Antibody Fv variants against POP7

The target is ribonucleases P/MRP protein subunit POP7 from Saccharomyces cerevisiae.

Target sequence (residues cited without a prefix): MALKKNTHNKSTKRVTKHPSLKTLTHKQIHTTIFVKSTTPYVSALKRINKFLDSVHKQGSSYVAVLGMGKAVEKTLALGCHFQDQKNKKIEVYTKTIEVLDEVITEGQADIDMESDVEDDDKETQLKKRAVSGVELRIYV

Starting Fv (heavy chain H: and light chain L:, each numbered sequentially): VH: QVQLVQSGAEVKKPGASVKVSCKASGYTSTYYIINWVRQAPGQGLEWMGDILYVDGSAQYDKKFQGRVTMTRDTSISTAYMELSRLRSDDTAVYYCARLDLEYYGPQGVMVWGQGTTVTVSS VL: DIQMTQSPSFLSASVGDRVTITCRASQGVYFEFAWYQQKPEKAPKRLIEAADDLQSGVPSRFSGSGSGTEFTLTISSLQPEDFATYYCQQGSLPPGTFGQGTKLEIK

Structure prediction before any mutation:
């Protein structure tokens, strides 16, 4: 007797983020730094300085620093450092990017230890979500 | 934690094609690049190309231009590398490697697949 | 293409030794440079990126230095688990060229 056919058990949704298909190119990777909320501040400073040293060779006059969501405060603090301590020209732009979450609906648990495994096909749906943040531009 | 699982070993004849898959599982970041690197038996690492996951644009080493195609299917979190007109010197382990562009601090480790052995023999 | 030349190709050292591996690029790559460790039958592991940024989980005895065309990987006190082949790679211009490797053996 099937326990709960066609009735979904409570399942833990697993959400994965897929990047927006917008704006970033292979060349921009060499001039763009992404800062997460977990990124050590000193590490980000060192990386920005390295990019500033090479950005001219990549055809850009500035390094872009992207901080989304919880990383916004740290990103703005980095901007203040380069403006106040290094006398760099700074621009700040608000950004909203669409990310694609992969929403996986888990099927009912398969308890059958024999080869008759219940269809555990995960229904995958892509869900757009807007994430707000800042783009910091640090000019050479 | 992201894991990359590659498709199984392949044995091919010269002139055939092989398509290796690289499926990401676990949490994935917003922006990343999938690199493809191969290693012939007893040899060093050889970069083949990469694909920018966000827009699917790829770039290849000139050595493979015209024989390699890198694609991705965002609906199943899978990247592919297809190498055509295989020769015996294409015998190698093929790796996918994911570089997260939101990488700094403890989460910034580059993640590698387990490798896919492709043997090309008469 | 940028050629990456590692030296030495082979190195034998004792536990506790300080080991240095050098990589030279045929043209300037600034900071877009990485070091990898590969043990037999395993995928490579990135140790250092951006020339001197240690990856998370990599022991602090590993360090990188250099810029432009000459880069160095140093292991300050060699451990038994450091037996491996080490590769450098530049990421400045495609193709992302690897060095030919340095096989490190522990006496």
């Amino acid at each position: 007797m099937a326990l709960k056919k066609n009735t979904h058990n409570k399942s833990t949704k697993r959400v994965t983020k897929h990047p927006s298909l917008k704006t970033l190119t292979h060349k921009q990777i060499h001039t763009t730094i992404f800062v997460k909320s977990t990124t050590p501040y000193v590490s980000a400073l060192k990386r920005i300085n390295k990019f500033l040293d090479s950005v001219h060779k990549q055809g850009s006059s500035y390094v872009a620093v992207l901080g989304m969501g919880k990383a916004v405060e740290k990103t703005l603090a980095l901007g203040c450092h380069f403006q106040d301590q290094k006398n760099k020209k700074i621009e700040v732009y608000t950004k909203t990017i669409e990310v694609l979450d992969e929403v996986i609906t888990e099927g009912q648990a398969d308890i059958d230890m024999e080869s008759d495994v219940e269809d555990d096909d995960k229904e995958t749906q892509l869900k757009k979500r807007a994430v707000s943040g800042v783009e910091l531009r640090i000019y050479v | 934690q992201v894991q990359l699982v590659q498709s199984g070993a392949e044995v091919k004849k010269p002139g055939a094609s092989v398509k290796v898959s690289c499926k990401a599982s676990g949490y994935t970041s917003t922006y990343y690049i999938i690199n493809w690197v191969r290693q012939a038996p007893g040899q060093g690492l050889e970069w083949m190309g990469d694909i920018l996951y966000v827009d699917g644009s790829a770039q290849y080493d000139k050595k493979f231009q015209g024989r390699v195609t890198m694609t991705r299917d965002t609906s199943i979190s899978t990247a592919y590398m297809e190498l055509s007109r295989l020769r015996s010197d294409d015998t190698a382990v093929y790796y996918c490697a994911r570089l997260d562009l939101e990488y700094y601090g403890p989460q910034g480790v580059m993640v590698w697949g387990q490798g896919t052995t492709v043997t090309v023999s008469s | 293409d940028i050629q990456m030349t590692q030296s030495p190709s082979f190195l034998s050292a004792s536990v506790g030794d300080r080991v240095t591996i050098t990589c030279r690029a045929s043209q300037g790559v600034y900071f877009e440079f990485a070091w990898y460790q590969q043990k037999p039958e395993k995928a490579p592991k990135r140790l250092i990126e951006a020339a001197d940024d240690l990856q998370s989980g990599v022991p602090s005895r590993f360090s990188g230095s250099g810029s432009g065309t000459e880069f160095t990987l140093t292991i300050s006190s060699l451990q038994p688990e450091d037996f491996a082949t080490y590769y450098c790679q530049q990421g400045s211009l495609p193709p992302g060229t690897f060095g030919q490797g340095t096989k490190l053996e522990i006496k």

None of these binders has been made or assayed; all structures and binding effects are predictions.

1. The change H:Val54Trp replaces a CDR-H2 valine that only grazes target Pro19. The way I see it, this is a predicted gain for binding, and the design becomes the incumbent, the base for further changes. The tryptophan lies against Leu24 and Ile29 and hydrogen-bonds to the Leu24 backbone. Its large ring probably reaches hydrophobic surface that valine misses.

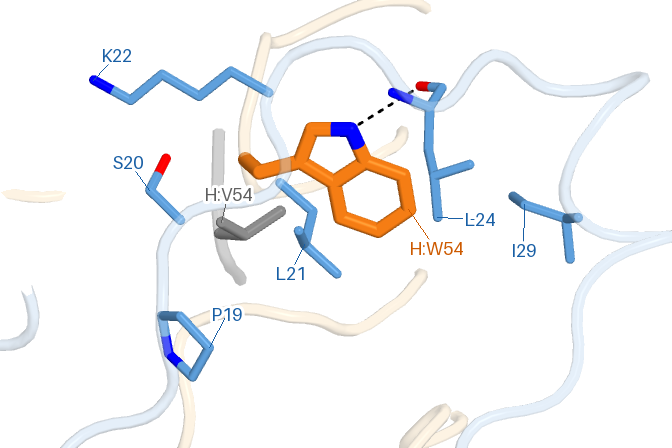
H:Val54Trp, with the old side chain gray, the new one orange and target residues, including Pro19, Leu24 and Ile29, blue. Each close-up shows one of several predicted models, with close polar atoms joined by dashes; a bond that most other predictions lack is treated as absent in the text.

2. L:Glu49Tyr removes a framework salt bridge to Arg47, while L:Asp53Glu lengthens a CDR-L2 acid paired with Lys46, Arg47 and Lys50. For predicted binding, the pair is neutral, and the incumbent stays. The binder shifts, leaving the tyrosine just brushing Arg47. L:Glu53 still pairs with Arg47 and Lys50, which may be enough for this basic patch.

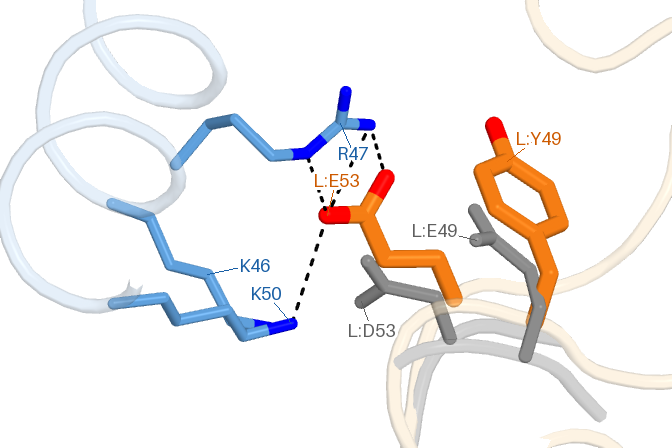
L:Glu49Tyr and L:Asp53Glu with target Lys46, Arg47 and Lys50.

3. H:Gln107Gly removes a CDR-H3 side chain that skims Arg47, and L:Glu49Tyr again replaces that arginine's salt-bridge partner. Probably, the modelled Fv binds about as tightly, so neither change is kept. Both new residues make only marginal contact with Arg47, suggesting that the framework salt bridge is dispensable.

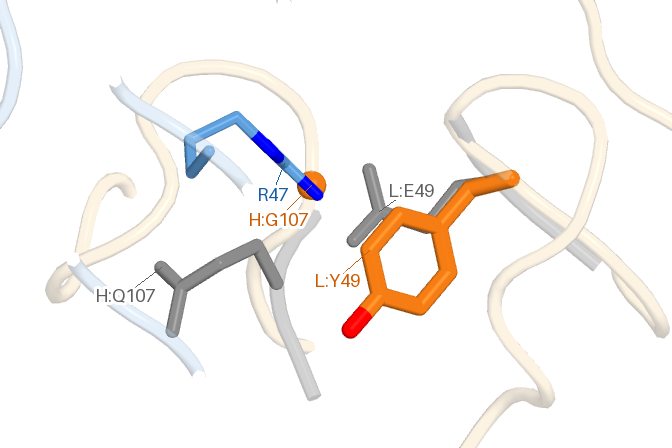
L:Glu49Tyr and H:Gln107Gly with target Arg47.

4. L:Glu32Met replaces a CDR-L1 glutamate that rests against His30 and hydrogen-bonds to it. I read the prediction as a loss for binding, and the incumbent stays. The binder shifts, and methionine only grazes His30, Ser54 and Gln58. The histidine likely prefers a carboxylate to this weak hydrogen-bond acceptor.

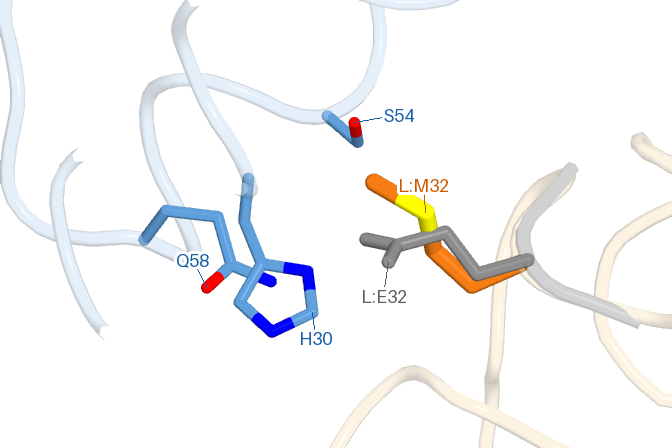
L:Glu32Met with target His30, Ser54 and Gln58.

5. H:Tyr31Asn removes a CDR-H1 ring lying against Leu21, Leu24 and Phe34. For computed binding, the change is neutral and is not kept. In a shifted pose, asparagine hydrogen-bonds to the backbone of His18, Pro19 and Leu21. These polar contacts with the target loop may offset the lost aromatic packing.

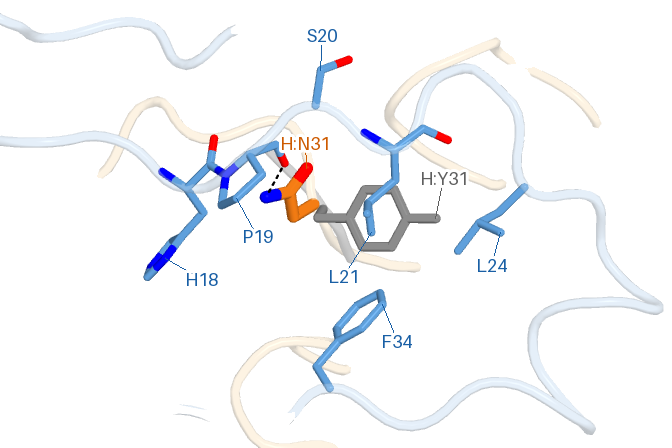
H:Tyr31Asn with target His18, Pro19, Leu21, Leu24 and Phe34.

6. H:Glu102Asn removes a CDR-H3 salt bridge to Lys36, and L:Glu32Tyr replaces the hydrogen-bond partner of His30. The Fv is expected to bind less tightly, so the incumbent stays. Asparagine still touches Lys36, while tyrosine reaches Gln58 and hydrogen-bonds to Ser54 and the His30 backbone. Losing either acid could be responsible.

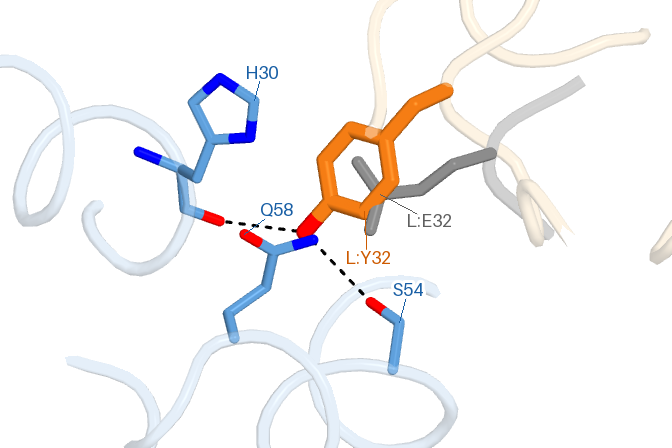
L:Glu32Tyr with target His30, Ser54 and Gln58.

7. H:Tyr103Met replaces a CDR-H3 ring that skims Phe34, Lys36 and Thr39; L:Phe31Trp enlarges a CDR-L1 ring seated on Lys50, Phe51 and Ser54. As modelled, this is a non-event for binding, and neither is kept. Methionine stays peripheral. Tryptophan covers much the same helical surface as phenylalanine, and its hydrogen bonds to Ser54 and the Lys50 backbone bring no evident advantage.

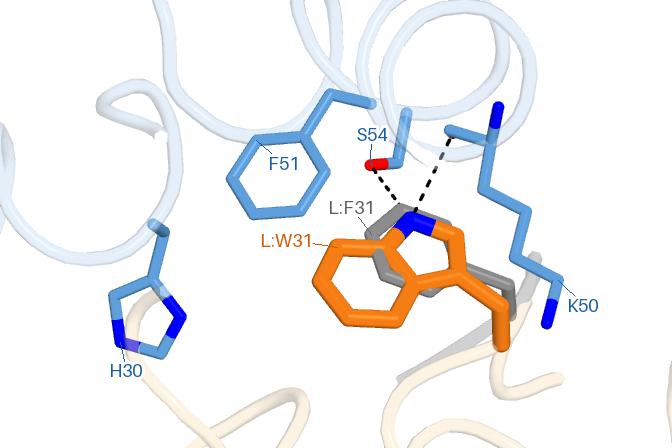
L:Phe31Trp with target Lys50, Phe51 and Ser54.

8. H:Tyr31Asp and H:Trp54Asp replace rings that between them cover Leu21, Leu24, Ile29 and Phe34. For predicted binding, the pair is neutral, and the incumbent stays. The binder moves, with both aspartates hydrogen-bonding to Ser20 and H:Asp54 also to Thr23. This loop seems to accept polar partners as an alternative to aromatic ones.

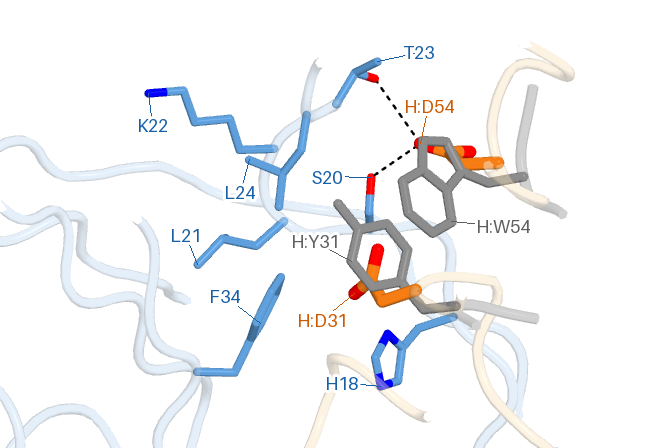
H:Tyr31Asp and H:Trp54Asp with target Ser20, Thr23, Leu24 and Phe34.

9. H:Leu52Phe enlarges a CDR-H2 residue nestled against Thr25, His26 and Ile29. Probably, the modelled Fv binds just as tightly, and leucine is retained. Phenylalanine touches the same residues, although the pose adjusts and H:Asp50 loses its hydrogen bond to His26. Either hydrophobic side chain appears adequate.

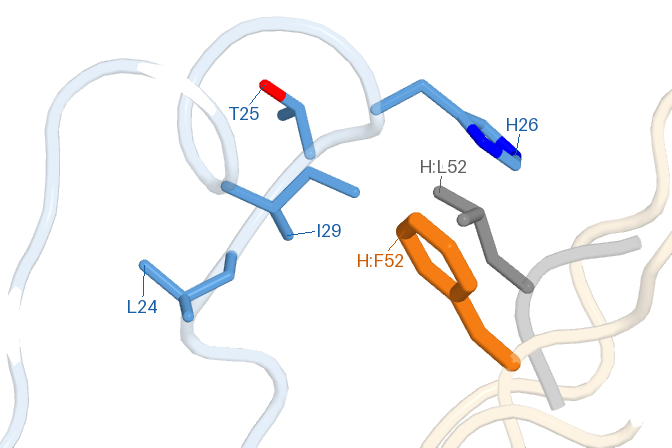
H:Leu52Phe with target Thr25, His26 and Ile29.

10. H:Tyr31Asn again removes the ring on Leu21, Leu24 and Phe34, now alongside L:Leu93Ser at a CDR-L3 position without lasting target contact. I see a predicted gain for binding, and both changes enter the incumbent. Asparagine lies against Leu21 and Phe34, while serine finds no stable partner. Since H:Tyr31Asn alone is neutral, the serine or the combination seems to matter, but the contacts do not show why.

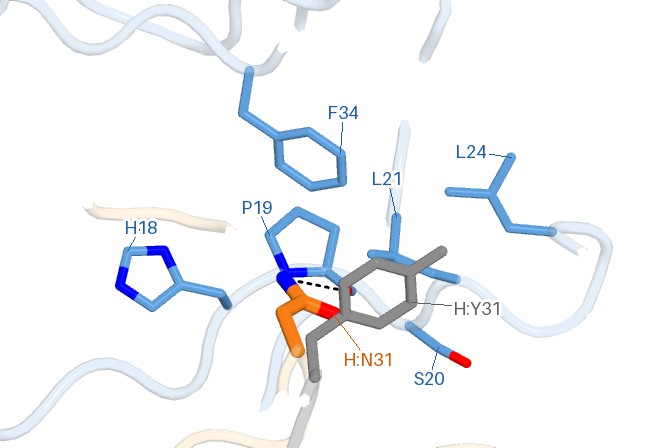
H:Tyr31Asn with target Leu21, Leu24 and Phe34.

11. H:Gln59Glu adds charge to a CDR-H2 residue touching His26, and L:Asp53Arg reverses the charge of a Lys50 salt-bridge partner. For predicted binding, the pair is strongly detrimental and is dropped. The Fv cannot be placed reliably, so its contacts are unknown. Repulsion between arginine and the basic helix is plausible, but neither change is tried alone.

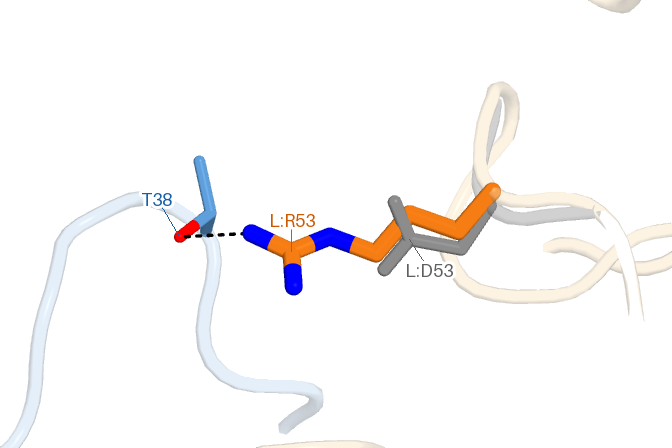
L:Asp53Arg with target Thr38, the old binder overlaid on the new pose.

12. H:Ser29Phe alters a CDR-H1 residue with no consistent contact, while H:Trp54Val removes the ring on Leu21, Leu24 and Ile29 and its backbone hydrogen bond. The Fv is expected to bind more tightly and becomes the incumbent. Phenylalanine meets His18 and valine meets Thr23. New hydrogen bonds link H:Asn31 and H:Glu102 to Ser20, and H:Gln107 to Thr38. The changes together may improve the fit to the target's loops.

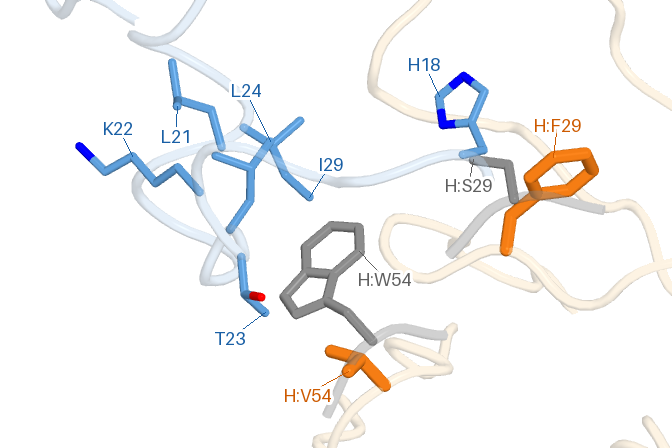
H:Ser29Phe and H:Trp54Val with target His18, Thr23, Leu24 and Ile29.

13. L:Asp52Trp replaces a CDR-L2 aspartate salt-bridged to Lys50. The way I see it, this is a large predicted loss for binding, and the incumbent stays. The Fv docks differently, with tryptophan against Pro40 and Ser43. Lost charge, added bulk or both probably disfavor the previous arrangement.

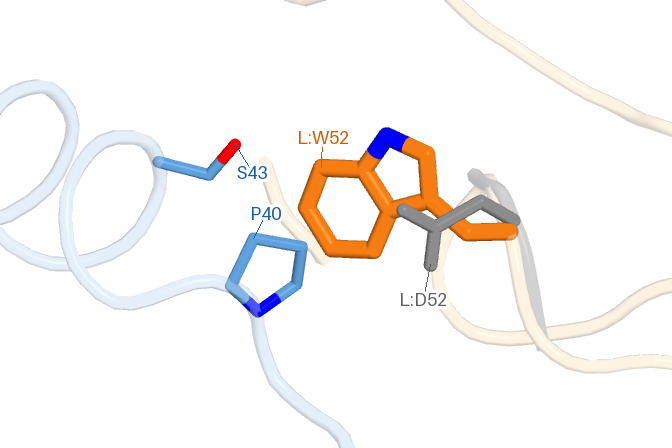
L:Asp52Trp with target Pro40 and Ser43, the old binder overlaid on the new pose.

14. L:Glu32Asp shortens the acid that touches and hydrogen-bonds to His30. For computed binding, the change is neutral and is not kept. Aspartate preserves the hydrogen bond with less packing. Set beside the methionine and tyrosine variants, this suggests that the carboxylate matters more than side-chain length.

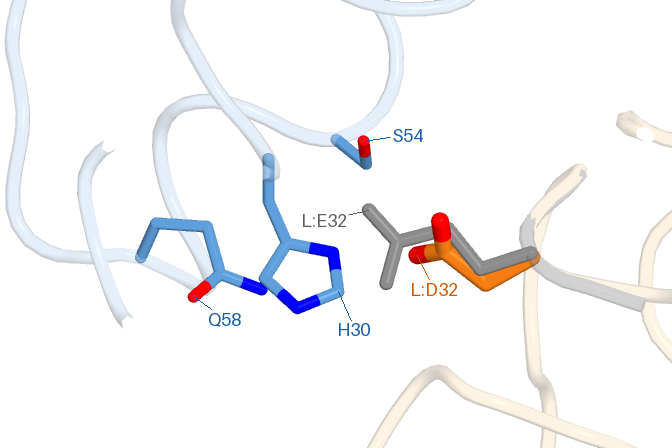
L:Glu32Asp with target His30, Ser54 and Gln58.

15. H:Glu102Asp shortens an acid that hydrogen-bonds to Ser20, rests on Phe34 and pairs with Lys36; H:Gln107Gly removes a hydrogen bond to Thr38. Probably, the modelled Fv binds less tightly, so the incumbent stays. Aspartate keeps Ser20 but loses the salt bridge, and glycine only brushes Lys36. Either lost interaction could contribute.

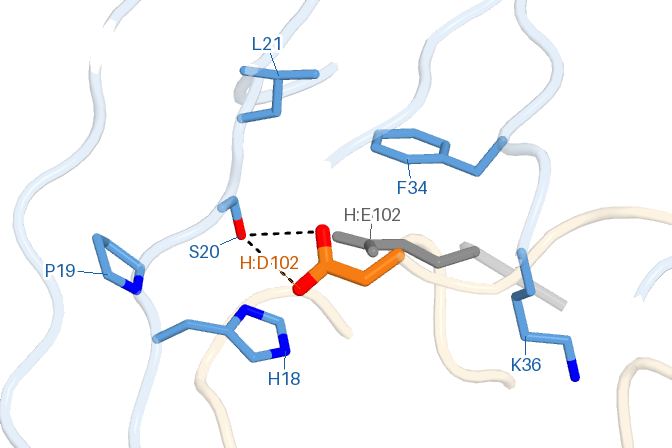
H:Glu102Asp with target Ser20, Phe34 and Lys36.

16. H:Ala58Thr alters a CDR-H2 residue at the fringe of His26, while H:Glu102Asp again shortens the partner of Ser20, Phe34 and Lys36. I read the prediction as a loss for binding, and neither is kept. Threonine remains marginal, and aspartate hydrogen-bonds to His18 instead. The missing Lys36 salt bridge is the likelier cause.

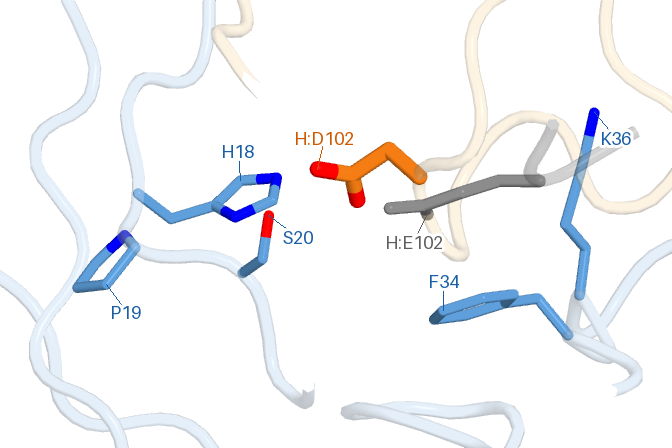
H:Glu102Asp with target His18, Ser20, Phe34 and Lys36.

17. H:Ile33Leu reshapes a CDR-H1 residue skimming His26 and Ile29, alongside H:Glu102Asp at the contact with Ser20, Phe34 and Lys36. For predicted binding, the pair is detrimental, and the incumbent stays. Leucine settles against Ile29. Aspartate keeps Ser20 and Phe34, but a backbone hydrogen bond replaces its salt bridge to Lys36. Every design with this aspartate lacks that bridge, suggesting insufficient reach, though none isolates the change.

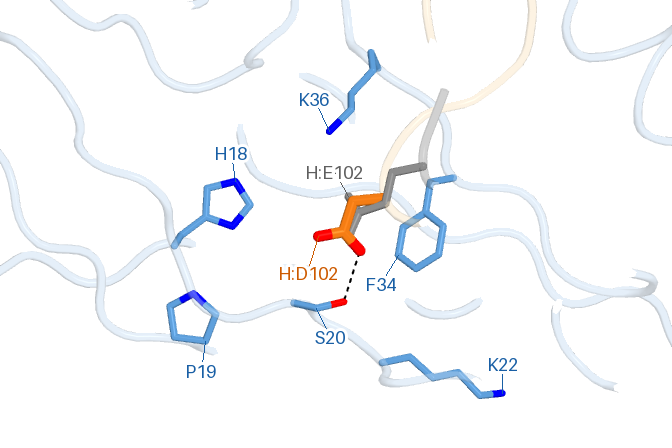
H:Glu102Asp with target Ser20, Lys22, Phe34 and Lys36.

18. In CDR-H1, H:Thr30Gln replaces a residue without a lasting contact, and H:Asn31Phe replaces one hydrogen-bonded to Ser20 and the Lys22 backbone. The Fv is expected to bind far less tightly, so both are dropped. The binder shifts: glutamine meets Lys17 and Pro19, and phenylalanine covers Pro19, Leu21 and Phe34. H:Glu102 also loses Ser20, so disruption of this polar network may contribute.

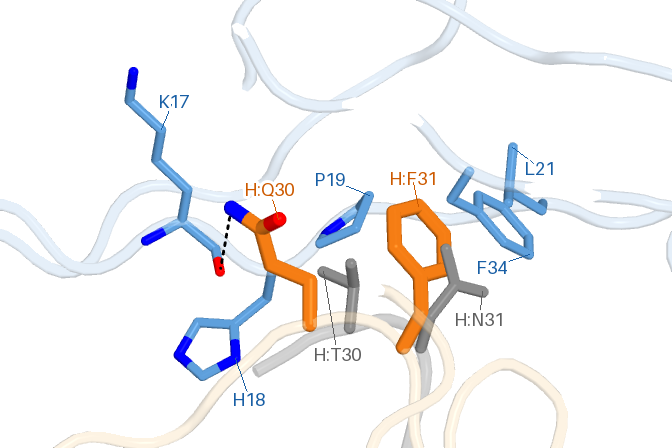
H:Thr30Gln and H:Asn31Phe with target Lys17, Pro19, Leu21 and Phe34, the old binder overlaid on the new pose.

19. H:Asn31Phe alone removes the amide bonded to Ser20 and the Lys22 backbone. As modelled, this is a loss for binding, and the incumbent stays. The ring again covers Pro19, Leu21 and Phe34 in a shifted pose, and the CDR-H3 hydrogen bonds to Ser20 and Thr38 disappear. Added packing apparently cannot repay them. The larger loss in design 18 suggests that H:Thr30Gln adds a cost there.

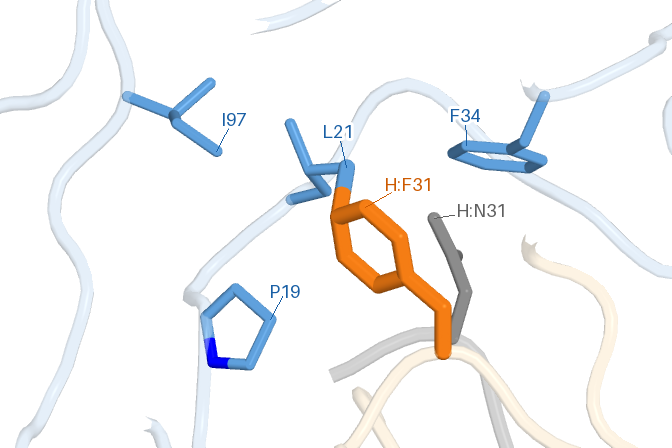
H:Asn31Phe with target Pro19, Leu21 and Phe34, the old binder overlaid on the new pose.

The best overall is design 12, which has a confidently modelled interface and is predicted to bind far better than the start. It carries H:Ser29Phe, H:Tyr31Asn and L:Leu93Ser, with the starting H:Val54 restored.

Final sequence: VH: QVQLVQSGAEVKKPGASVKVSCKASGYTFTNYIINWVRQAPGQGLEWMGDILYVDGSAQYDKKFQGRVTMTRDTSISTAYMELSRLRSDDTAVYYCARLDLEYYGPQGVMVWGQGTTVTVSS VL: DIQMTQSPSFLSASVGDRVTITCRASQGVYFEFAWYQQKPEKAPKRLIEAADDLQSGVPSRFSGSGSGTEFTLTISSLQPEDFATYYCQQGSSPPGTFGQGTKLEIK

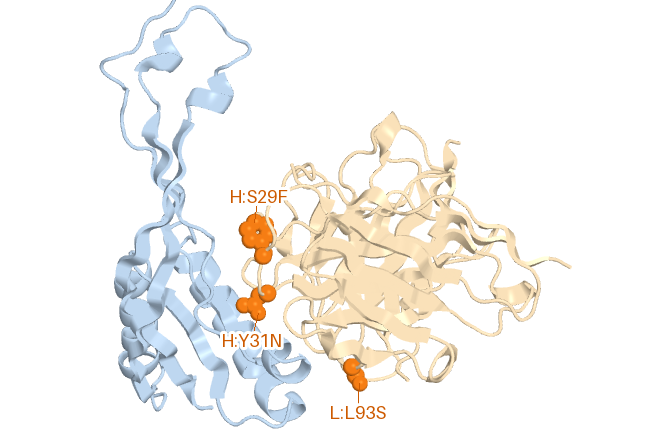
The final complex, with the target pale blue, the binder pale orange and side chains that differ from the start as orange spheres.

Against POP7, the predictions favor acids facing the basic residues. These are L:Asp52 at Lys50, an acid at L:53 beside Arg47 and Lys50, and H:Glu102, which is long enough to pair with Lys36. His30 accepts either glutamate or aspartate at L:32, whereas the acid at L:49 appears optional.

Along the loop from His18 to Thr23, the favored combination is aromatic H:Phe29, small polar H:Asn31 and compact H:Val54, accompanied by L:Ser93, whose role is unexplained. Packing elsewhere comes from leucine or phenylalanine at H:52 against His26 and an aromatic ring at L:31 against Lys50 and Phe51. H:Leu101, H:Tyr104 and L:Tyr30 also pack against the target but are never varied.

The predictions argue against a bulky neutral residue at L:52, losing the carboxylate at L:32, and phenylalanine at H:31 once the Ser20 hydrogen bonds are in place. On the evidence of paired changes only, they also disfavor positive charge at L:53 and a shorter or uncharged side chain at H:102.